Reshaping an antibody against a bacterial Mut7-C protein

The surface this antibody covers is a stretch of beta strands bordered by loops, with aromatic and other hydrophobic side chains lying among charged ones. It belongs to a bacterial ubiquitin Mut7-C domain-containing protein.

The target sequence, possibly one domain of that protein: MAKQTRIFLYGSLRPDIAQESMREYLQQNPLPLTDLLKRLPVRAERVQLVMVNHKAVPFDYAVCPGDRVALFPREYMIFADWKNFRS

The starting antibody variable domains: VH: EVQLVESGGGLVKPGGSLRLSCAASGFTFSSAEMNWVRQAPGKGLEWVGRIQTKSAGAPTDYAAPVKGRFTISRDDSKNTLYLQMNSLKSEDTAVYYCTTPRYDYSTGKYSAYWGQGTLVTVSS VL: QSVLTQPPSVSGAPGQRVTISCTGSSSDSGGLIGFYWYQQLPGTAPKLIIYGNNKRPSGVPDRFSASKSGPSASLAITGLQAEDEADYYCQSFELGEELITVFGTGTKVTVL

Backbone model:
Amino acid sequence: MAKQTRIFLYGSLRPDIAQESMREYLQQNPLPLTDLLKRLPVRAERVQLVMVNHKAVPFDYAVCPGDRVALFPREYMIFADWKNFRS
Amino acid sequence: EVQLVESGGGLVKPGGSLRLSCAASGFTFSSAEMNWVRQAPGKGLEWVGRIQTKSAGAPTDYAAPVKGRFTISRDDSKNTLYLQMNSLKSEDTAVYYCTTPRYDYSTGKYSAYWGQGTLVTVSS
Amino acid sequence: QSVLTQPPSVSGAPGQRVTISCTGSSSDSGGLIGFYWYQQLPGTAPKLIIYGNNKRPSGVPDRFSASKSGPSASLAITGLQAEDEADYYCQSFELGEELITVFGTGTKVTVL
């Protein structure tokens, strides 16, 4: 069933620092995170950490319709040891 | 050895403006994420906002109560962090700290450095 | 927006163990990721004593420890000493339109 997947871009991943941080995507089927990234105006190599529904996920994670997806770049010091956030 | 020194605090009337500075030394300021945190007299800590490195485009995040009124900026050539405060309210009265988290890749450990704060009083 | 609730005060005699709770609730727009603890001695700036839920910066003694269970965190101080008398704040990050830093309400530790 199609649902609005919400995608939040943080920090330097935003197309314009003063502009929108969130995008909506009407999603009908599960989609690999790698494919979702191709649909966004971000360079995938700039993404250090992805959280889905507030949990860190690997890049082969399947994003479901209605998920909340947060993309983080490298500059956030809290994520300097980003591997500790994958659970 | 690491030092953060805030300045620019003082007494201001509601609706007024102030600009705070935080002079940094003893570390590579241009590679540091910088934060502002405030503490009303006798109260707890409240995060104000952060600014990332210029190499990342200096993106900012703000707490809801200050968004649209406060602007964080940095001048890496002067090793100085700024907080521009506009449309000040009595609830903005606080000691304002600058602080920076640091990660040491050789030890895998975090630390945090804080200044001693500068007092801002917003009163009629 | 989330609130991190701590008891207003706790106390213990020298050598004893005290614990400080930190309980948050997530809003629909975000959840809490990671817990940090700060010590603030009277008249001074805060000092980081726990990061990443349970890790200590260099120079922080191992009598300070912490744990996390869901939206709750706990700081423990064993071997309580007079110099531990201070205010203690938990801190987390909330995922909203921006990455928000949230501090707890604070706990005064009194050494009897």
């Amino acid at each position: 069933m199609a649902k609005q997947t919400r995608i939040f871009l943080y920090g330097s991943l935003r197309p314009d620092i003063a502009q929108e941080s969130m995008r909506e995507y009407l999603q009908q089927n599960p989609l690999p995170l790698t494919d979702l990234l191709k649909r966004l105006p971000v360079r995938a190599e700039r993404v250090q950490l992805v959280m889905v529904n507030h949990k860190a996920v690997p890049f082969d994670y399947a994003v479901c319709p209605g998920d909340r997806v947060a993309l983080f770049p490298r500059e956030y010091m809290i994520f300097a040891d980003w591997k500790n956030f994958r659970s | 050895e690491v030092q953060l020194v805030e300045s620019g605090g003082g007494l201001v009337k509601p609706g007024g403006s102030l600009r705070l500075s935080c002079a940094a030394s003893g570390f590579t300021f241009s590679s540091a994420e910088m934060n502002w945190v405030r503490q009303a007299p006798g109260k707890g800590l409240e995060w104000v906002g952060r600014i990332q490195t210029k190499s990342a485009g200096a993106p900012t995040d703000y707490a809801a109560p200050v968004k649209g009124r406060f602007t964080i900026s940095r001048d890496d050539s002067k090793n100085t962090l700024y907080l521009q405060m506009n449309s000040l309210k009595s609830e903005d009265t606080a000691v304002y700290y600058c602080t920076t988290p640091r990660y040491d890749y050789s030890t895998g450990k975090y630390s945090a450095y804080w200044g001693q704060g500068t007092l801002v009083t917003v009163s009629s | 927006q989330s609130v991190l609730t701590q008891p207003p005060s706790v106390s213990g005699a020298p050598g004893q163990r005290v614990t400080i709770s930190c309980t948050g609730s997530s809003s629909d727009s975000g959840g809490l990721i990671g817990f940090y603890w700060y010590q603030q001695l009277p008249g001074t700036a805060p000092k980081l004593i726990i990061y990443g839920n349970n890790k200590r910066p260099s120079g922080v003694p191992d009598r300070f420890s912490a744990s996390k269970s869901g939206p709750s965190a706990s700081l423990a101080i064993t071997g309580l000493q007079a110099e531990d008398e201070a205010d203690y704040y938990c801190q987390s990050f909330e995922l909203g339109e921006e990455l928000i830093t949230v501090f707890g309400t604070g706990t005064k530790v009194t050494v009897l």

Antibody residues carry H: for the heavy chain or L: for the light chain, and unprefixed residues belong to the target. Numbering runs sequentially along each chain and follows no antibody scheme. Every structure and change in binding here is computed, and none has been measured. Each mutant is built on the running best, initially the starting design.

What happens with H:P59S, H:Y110H, L:S29I and L:G96Y? H:Tyr110, in CDR-H3, hydrogen-bonds to the backbone of Met77, Ile78 and Ala80. H:Pro59 rests on Gly11, the L:Gly96 backbone bonds to Tyr10 and Arg68, and L:Ser29 has no lasting contact. Computed binding stays about level, and the starting design stays. Histidine trades the tyrosine's contacts for a hydrogen bond to Asp81, which may compensate, while the other positions behave as before.

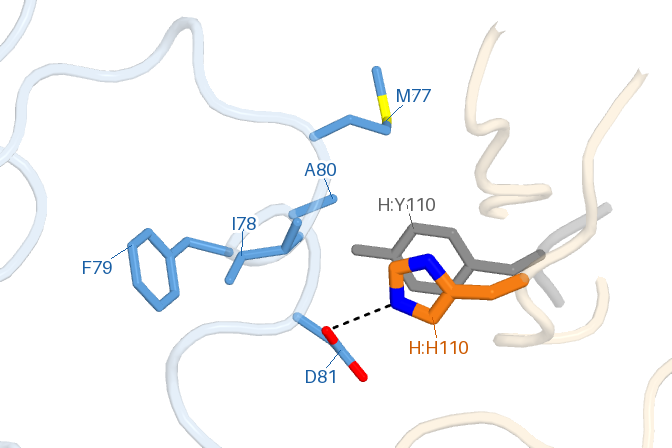
H:Y110H beside target residues Met77 to Asp81, with the old side chain gray, the new one orange and the target blue. In every panel, a dashed line is a polar contact in that particular model; the text counts only contacts that most of the models share.

How do H:E33W, H:A56G, L:G30F and L:G31F fare? H:Glu33 lies against Met77 and bonds to its backbone, H:Ala56 meets Glu75, and both glycines graze His54. The mutant is predicted to bind far worse and is dropped. It cannot be placed reliably on the target, so crowding by the new rings is only a guess.

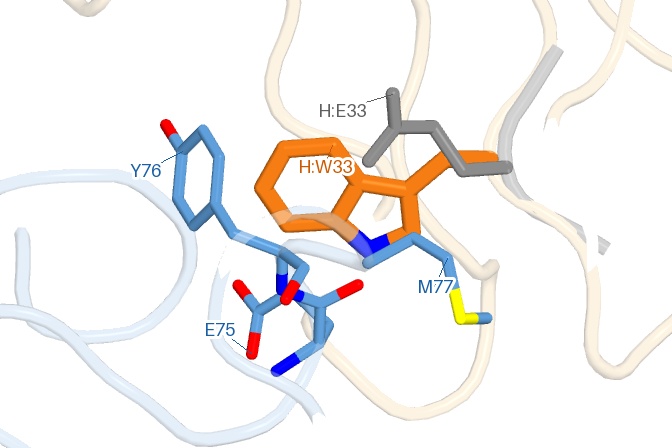
H:E33W laid onto the earlier design's pose, near Glu75, Tyr76 and Met77.

What does H:Y105I do alone? This CDR-H3 tyrosine only brushes Ala80. The predicted effect is positive, and the mutant becomes the running best. Isoleucine makes no steady contact with the target, so the contacts do not explain the gain.

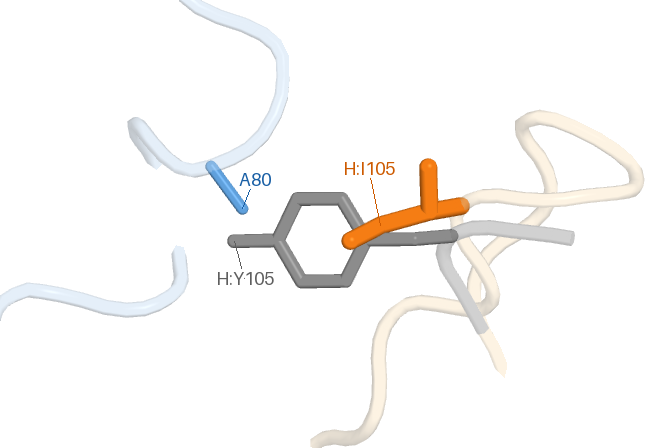
H:Y105I near Ala80.

Does L:L95Y change anything? The CDR-L3 leucine sits against His54 and Phe72, with a backbone hydrogen bond to Arg68. Predicted binding is about the same, and the mutation is not kept. Tyrosine spreads further, over Tyr10, Met51, Arg68 and Ala70, and hydrogen-bonds to His54. Losses elsewhere, including the bond from L:Gly96 to Arg68, may offset the wider coverage.

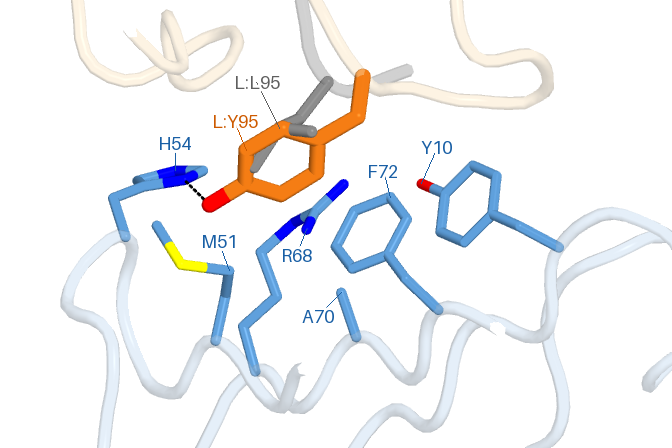
L:L95Y among Tyr10, Met51, His54, Arg68, Ala70 and Phe72.

What about H:E33Q, H:Y103S and L:E98L? H:Glu33 holds Met77, H:Tyr103 covers Ala80 and Asp81, and L:Glu98 skims Tyr10 and Arg14. Computed binding goes down sharply, so the running best stands. Glutamine, serine and leucine all make only glancing contacts, and H:Tyr110 loses its bonds to the backbone of Ala80 and Asp81. A looser hold on that loop is a plausible cause.

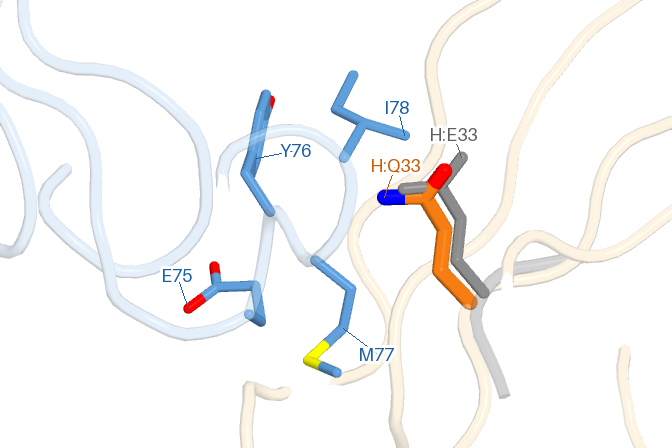
H:E33Q beside Glu75, Tyr76, Met77 and Ile78.

Where do H:Y103V, L:G31F and L:Y36F lead? H:Tyr103 lies over Ala80 and Asp81, while L:Gly31 just reaches His54 and L:Tyr36 just reaches Ile78. The combination is strongly disfavored by the calculation and is set aside. Valine settles on Met77, and the phenylalanines press on His54 and Ile78. Losing H:Tyr103 is the feature shared with the previous mutant, which makes it a suspect without proving the case.

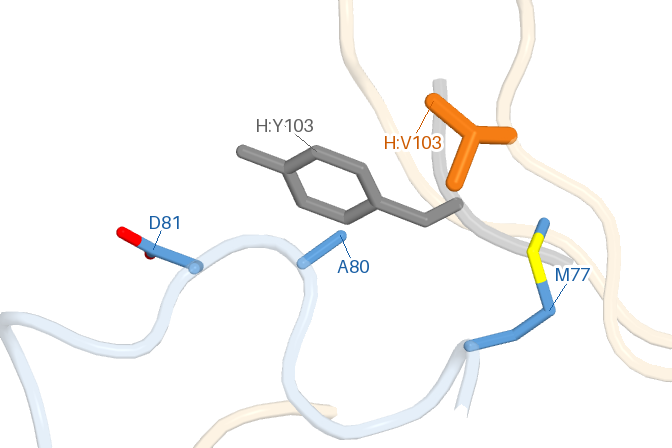
H:Y103V with Met77, Ala80 and Asp81.

What if L:L95Y is paired with L:E97Y? The leucine contacts His54, Phe72 and Arg68, and L:Glu97 bonds to Arg14 through its backbone. The pair is predicted to bind better, and both mutations are carried forward. L:Tyr95 again covers the strands, while L:Tyr97 keeps the backbone bond and lays its ring against Phe8, Glu20 and Met22. Since L:L95Y alone made little difference, the gain appears to need L:E97Y, by itself or in partnership. A ring probably suits this partly hydrophobic patch better than a carboxylate near Glu20.

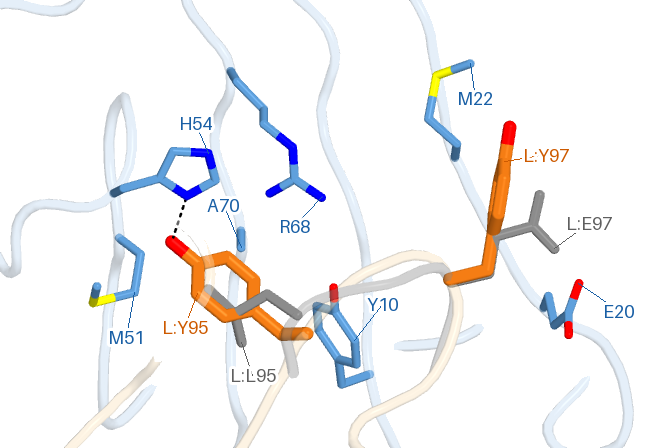
L:L95Y and L:E97Y with Tyr10, Glu20, Met22, Met51, His54, Arg68 and Ala70.

How does the interface respond to H:P59K, H:P101E and L:G30Q? The prolines rest on Gly11 and Ile78 respectively, and L:Gly30 grazes His54. Computed binding goes up, giving a new running best. L:Gln30 and L:Ser27 form backbone hydrogen bonds to His54, and L:Asp28 gains a salt bridge with Arg6 and a backbone bond to Arg68. This closer engagement of CDR-L1 may outweigh placing H:Lys59 near the similarly charged Arg14. H:Glu101 hardly reaches Ile78, and no single mutation can be credited.

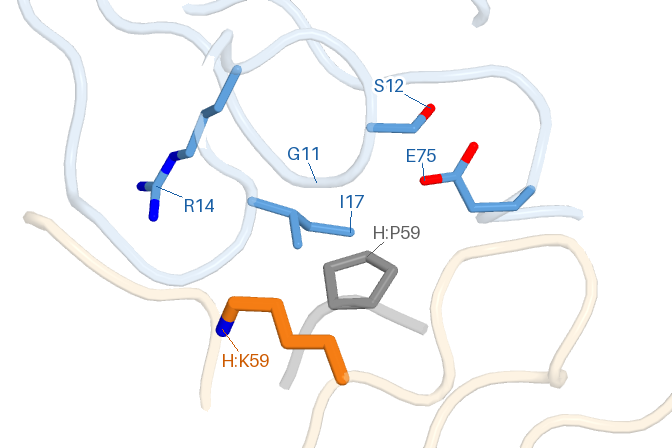
H:P59K near Gly11, Ser12, Arg14, Ile17 and Glu75.

What is the effect of L:G96N? The glycine sits between the new CDR-L3 tyrosines and bonds to Tyr10 through its backbone. The mutant is a poorer predicted binder, so glycine stays. Asparagine keeps that bond and adds one to Arg68, but L:Asp28 lets go of Arg6 and Arg68, and L:Glu98 loses its salt bridge with Arg14. The cost may lie with these neighbors, since the earlier mutant with tyrosine here suggests that glycine is not always required.

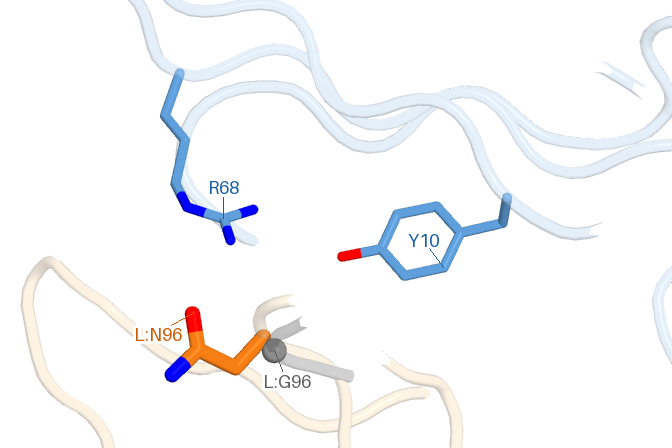
L:G96N with Tyr10 and Arg68.

What comes of H:G57L, H:Y103W and L:E98D? H:Gly57 has no regular partner, H:Tyr103 lies on Ala80, and L:Glu98 pairs with Arg14. The predicted effect is strongly negative, and none is kept. Tryptophan still meets Ala80, aspartate retains the salt bridge and leucine finds no steady contact, leaving the drop unexplained. Once again, though, a mutant lacking H:Tyr103 fares badly.

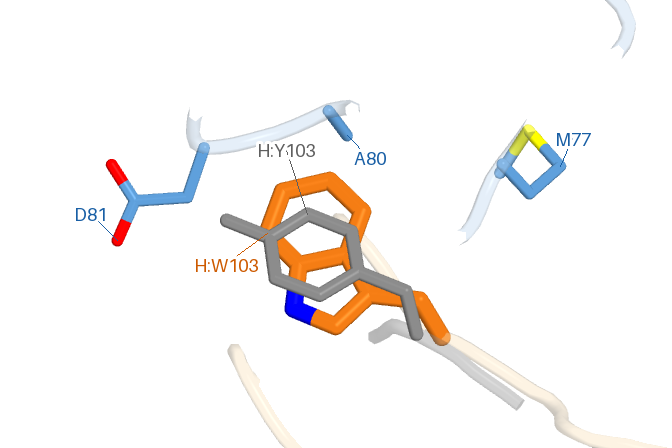
H:Y103W beside Met77, Ala80 and Asp81.

And H:E33M and H:Q52E, together with the reversions H:I105Y and L:Q30G? By now H:Glu33, like H:Ile105, has no stable contact. H:Gln52 leans on Tyr76, and L:Gln30 bonds to His54. This mutant is favored by the calculation and becomes the running best. Methionine nestles against Tyr76 and Ile78, H:Glu52 forms a salt bridge with Arg14 and a hydrogen bond to Tyr76, and H:Tyr105 covers Ala80. H:Ala56 and H:Lys59 also engage Arg14. A flexible hydrophobic side chain on a greasy loop and an acid beside an arginine plausibly repay the CDR-L1 contacts that are lost, although their contributions cannot be separated.

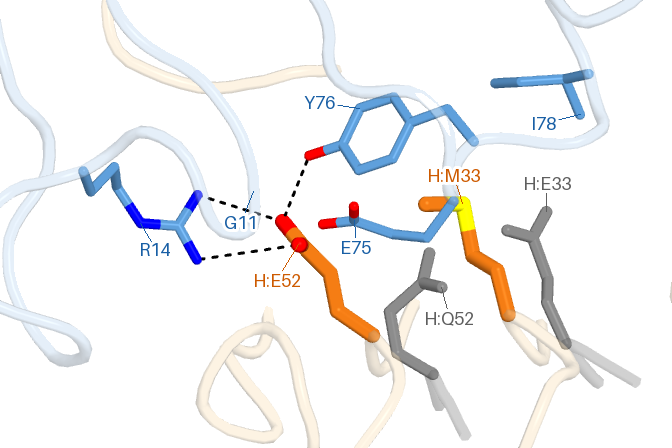
H:Q52E and H:E33M with Gly11, Arg14, Glu75, Tyr76 and Ile78.

Do L:Y51F, L:N53D, L:N54R and L:Y95W shift the balance? L:Tyr51 skims Asp81, L:Asn53 skims Asn84 and Phe85, and L:Asn54 hydrogen-bonds to Asn84. L:Tyr95 covers the strands and bonds to His54. Computed binding is essentially unchanged, as is the running best. Hydrogen bonds to Asn84 and His54 disappear, but tryptophan covers much of the same patch and reaches Phe8, Asn53 and Val69. Its broad ring may make up the difference.

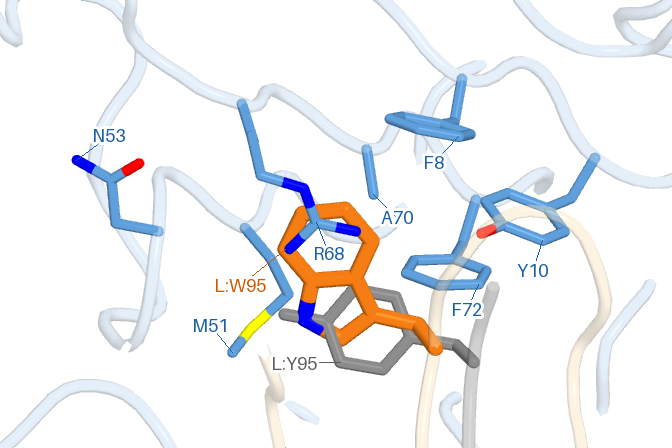
L:Y95W among Phe8, Tyr10, Met51, Asn53, Arg68, Ala70 and Phe72.

What follows from H:E52S, H:Y105W, H:Y110P and L:S29L? H:Glu52 holds Arg14 and Tyr76, the tyrosines rest on Ala80 and Ile78 respectively, and L:Ser29 brushes Arg68. The result is a much poorer predicted binder and is discarded. Tryptophan moves onto Met77, the other new residues make no lasting contact, and H:Ala56 and H:Lys59 release Arg14. Losing both the network around Arg14 and a ring on Ile78 probably contributes.

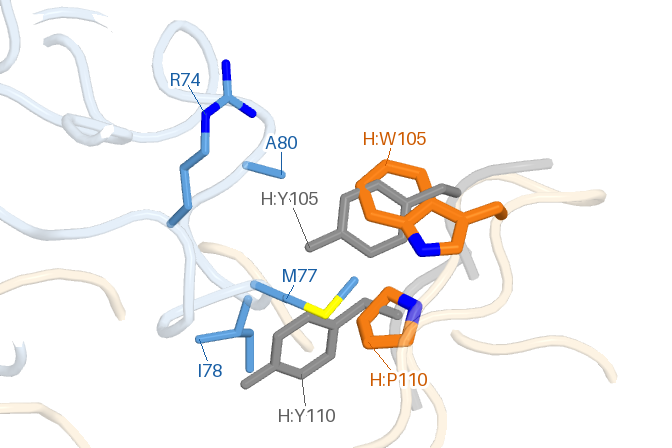
H:Y105W and H:Y110P near Arg74, Met77, Ile78 and Ala80.

How about H:E52F, H:K59P, L:F93Y and L:Y95L? H:Glu52 and H:Lys59 both contact Arg14, L:Phe93 sits on Ile78 and Phe79, and L:Tyr95 spans the strands. Computed binding falls a long way, and the running best holds. Phenylalanine meets Glu75 and Tyr76 but cannot form a salt bridge, and proline rests on Gly11 and Ile17. L:Tyr93 retains only Ile78, and leucine only Tyr10, His54 and Phe72. The likely cost is again the hold on Arg14, here combined with thinner hydrophobic coverage.

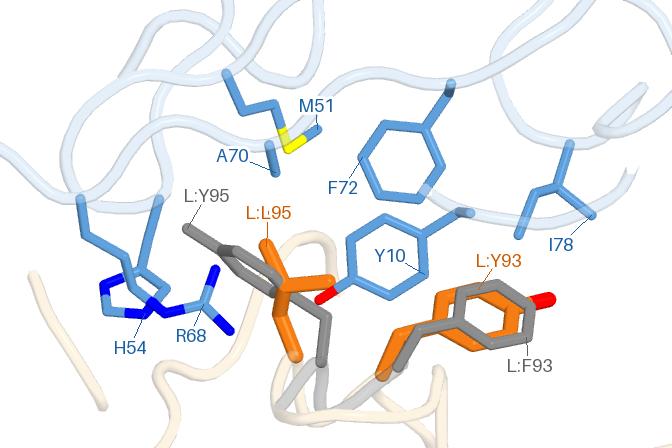
L:Y95L and L:F93Y with Tyr10, Met51, His54, Arg68, Ala70, Phe72 and Ile78.

What do L:G31T, L:F93K, L:G96D and L:Y97D do? L:Gly31 grazes His54, L:Phe93 covers Ile78 and Phe79, L:Gly96 bonds to Tyr10, and L:Tyr97 lies on Glu20 and Met22. The mutant is predicted to bind far worse and is left behind. The antibody shifts on the target, and although L:Asp96 gains a salt bridge with Arg68, the other new residues make only faint contact. Putting charges where rings covered hydrophobic side chains probably costs more than that bridge returns.

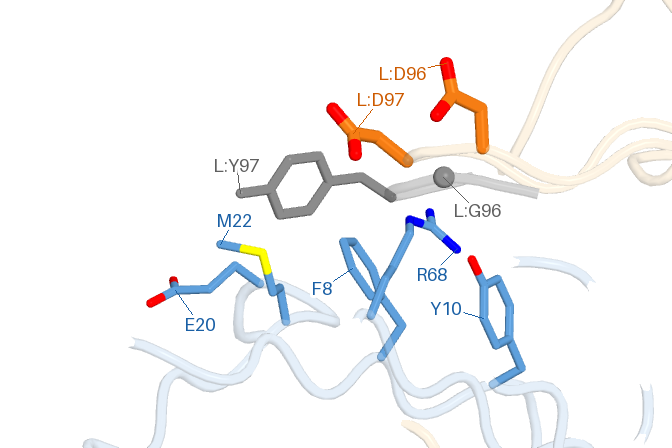
L:Y97D and L:G96D near Phe8, Tyr10, Glu20, Met22 and Arg68.

Do H:S31T and L:L32V matter? Neither original residue touches the target consistently. The predicted effect is roughly neutral, and neither is adopted. Threonine just reaches Met77 and valine just reaches Met51, as might be expected of conservative changes at the rim.

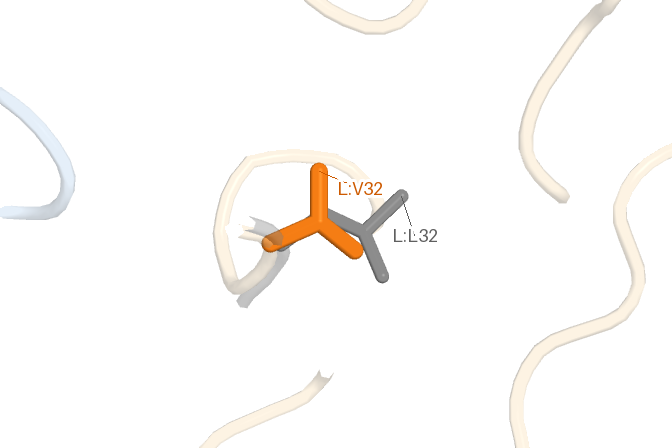
L:L32V, with no target residue close enough to be drawn.

The best design overall is therefore the mutant that introduced H:Met33 and H:Glu52. It differs from the start by H:E33M, H:Q52E, H:P59K, H:P101E, L:L95Y and L:E97Y. It is predicted to bind far better than the starting antibody, and its interface is modelled with confidence.

Its sequence: VH: EVQLVESGGGLVKPGGSLRLSCAASGFTFSSAMMNWVRQAPGKGLEWVGRIETKSAGAKTDYAAPVKGRFTISRDDSKNTLYLQMNSLKSEDTAVYYCTTERYDYSTGKYSAYWGQGTLVTVSS VL: QSVLTQPPSVSGAPGQRVTISCTGSSSDSGGLIGFYWYQQLPGTAPKLIIYGNNKRPSGVPDRFSASKSGPSASLAITGLQAEDEADYYCQSFEYGYELITVFGTGTKVTVL

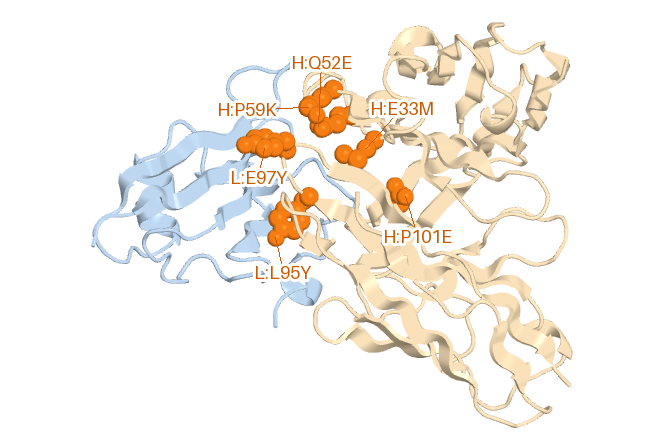
The whole final complex, with the target pale blue, the antibody pale orange and side chains that differ from the start as orange spheres.

The predictions favor a binder that surrounds the target's Tyr76 to Ala80 loop with hydrophobic and aromatic side chains: methionine at H:33, phenylalanine at L:93 and tyrosines in CDR-H3. On the strands they favor a large ring at L:95, either tyrosine or apparently tryptophan, with L:Ile33 covering the adjoining hydrophobic surface and tyrosine at L:97 reaching Glu20 and Met22. The preferred polar anchor is glutamate at H:52, paired with Arg14 and Tyr76.

The calculations disfavor mutants that replace H:Tyr103, remove H:Glu52 or put charges in place of the rings at L:93 and L:97, though each of these warnings rests on mutations made in groups. Asparagine at L:96 is disfavored on its own. An added contact is no guarantee of better predicted binding, so each one is best weighed against what its neighbors give up.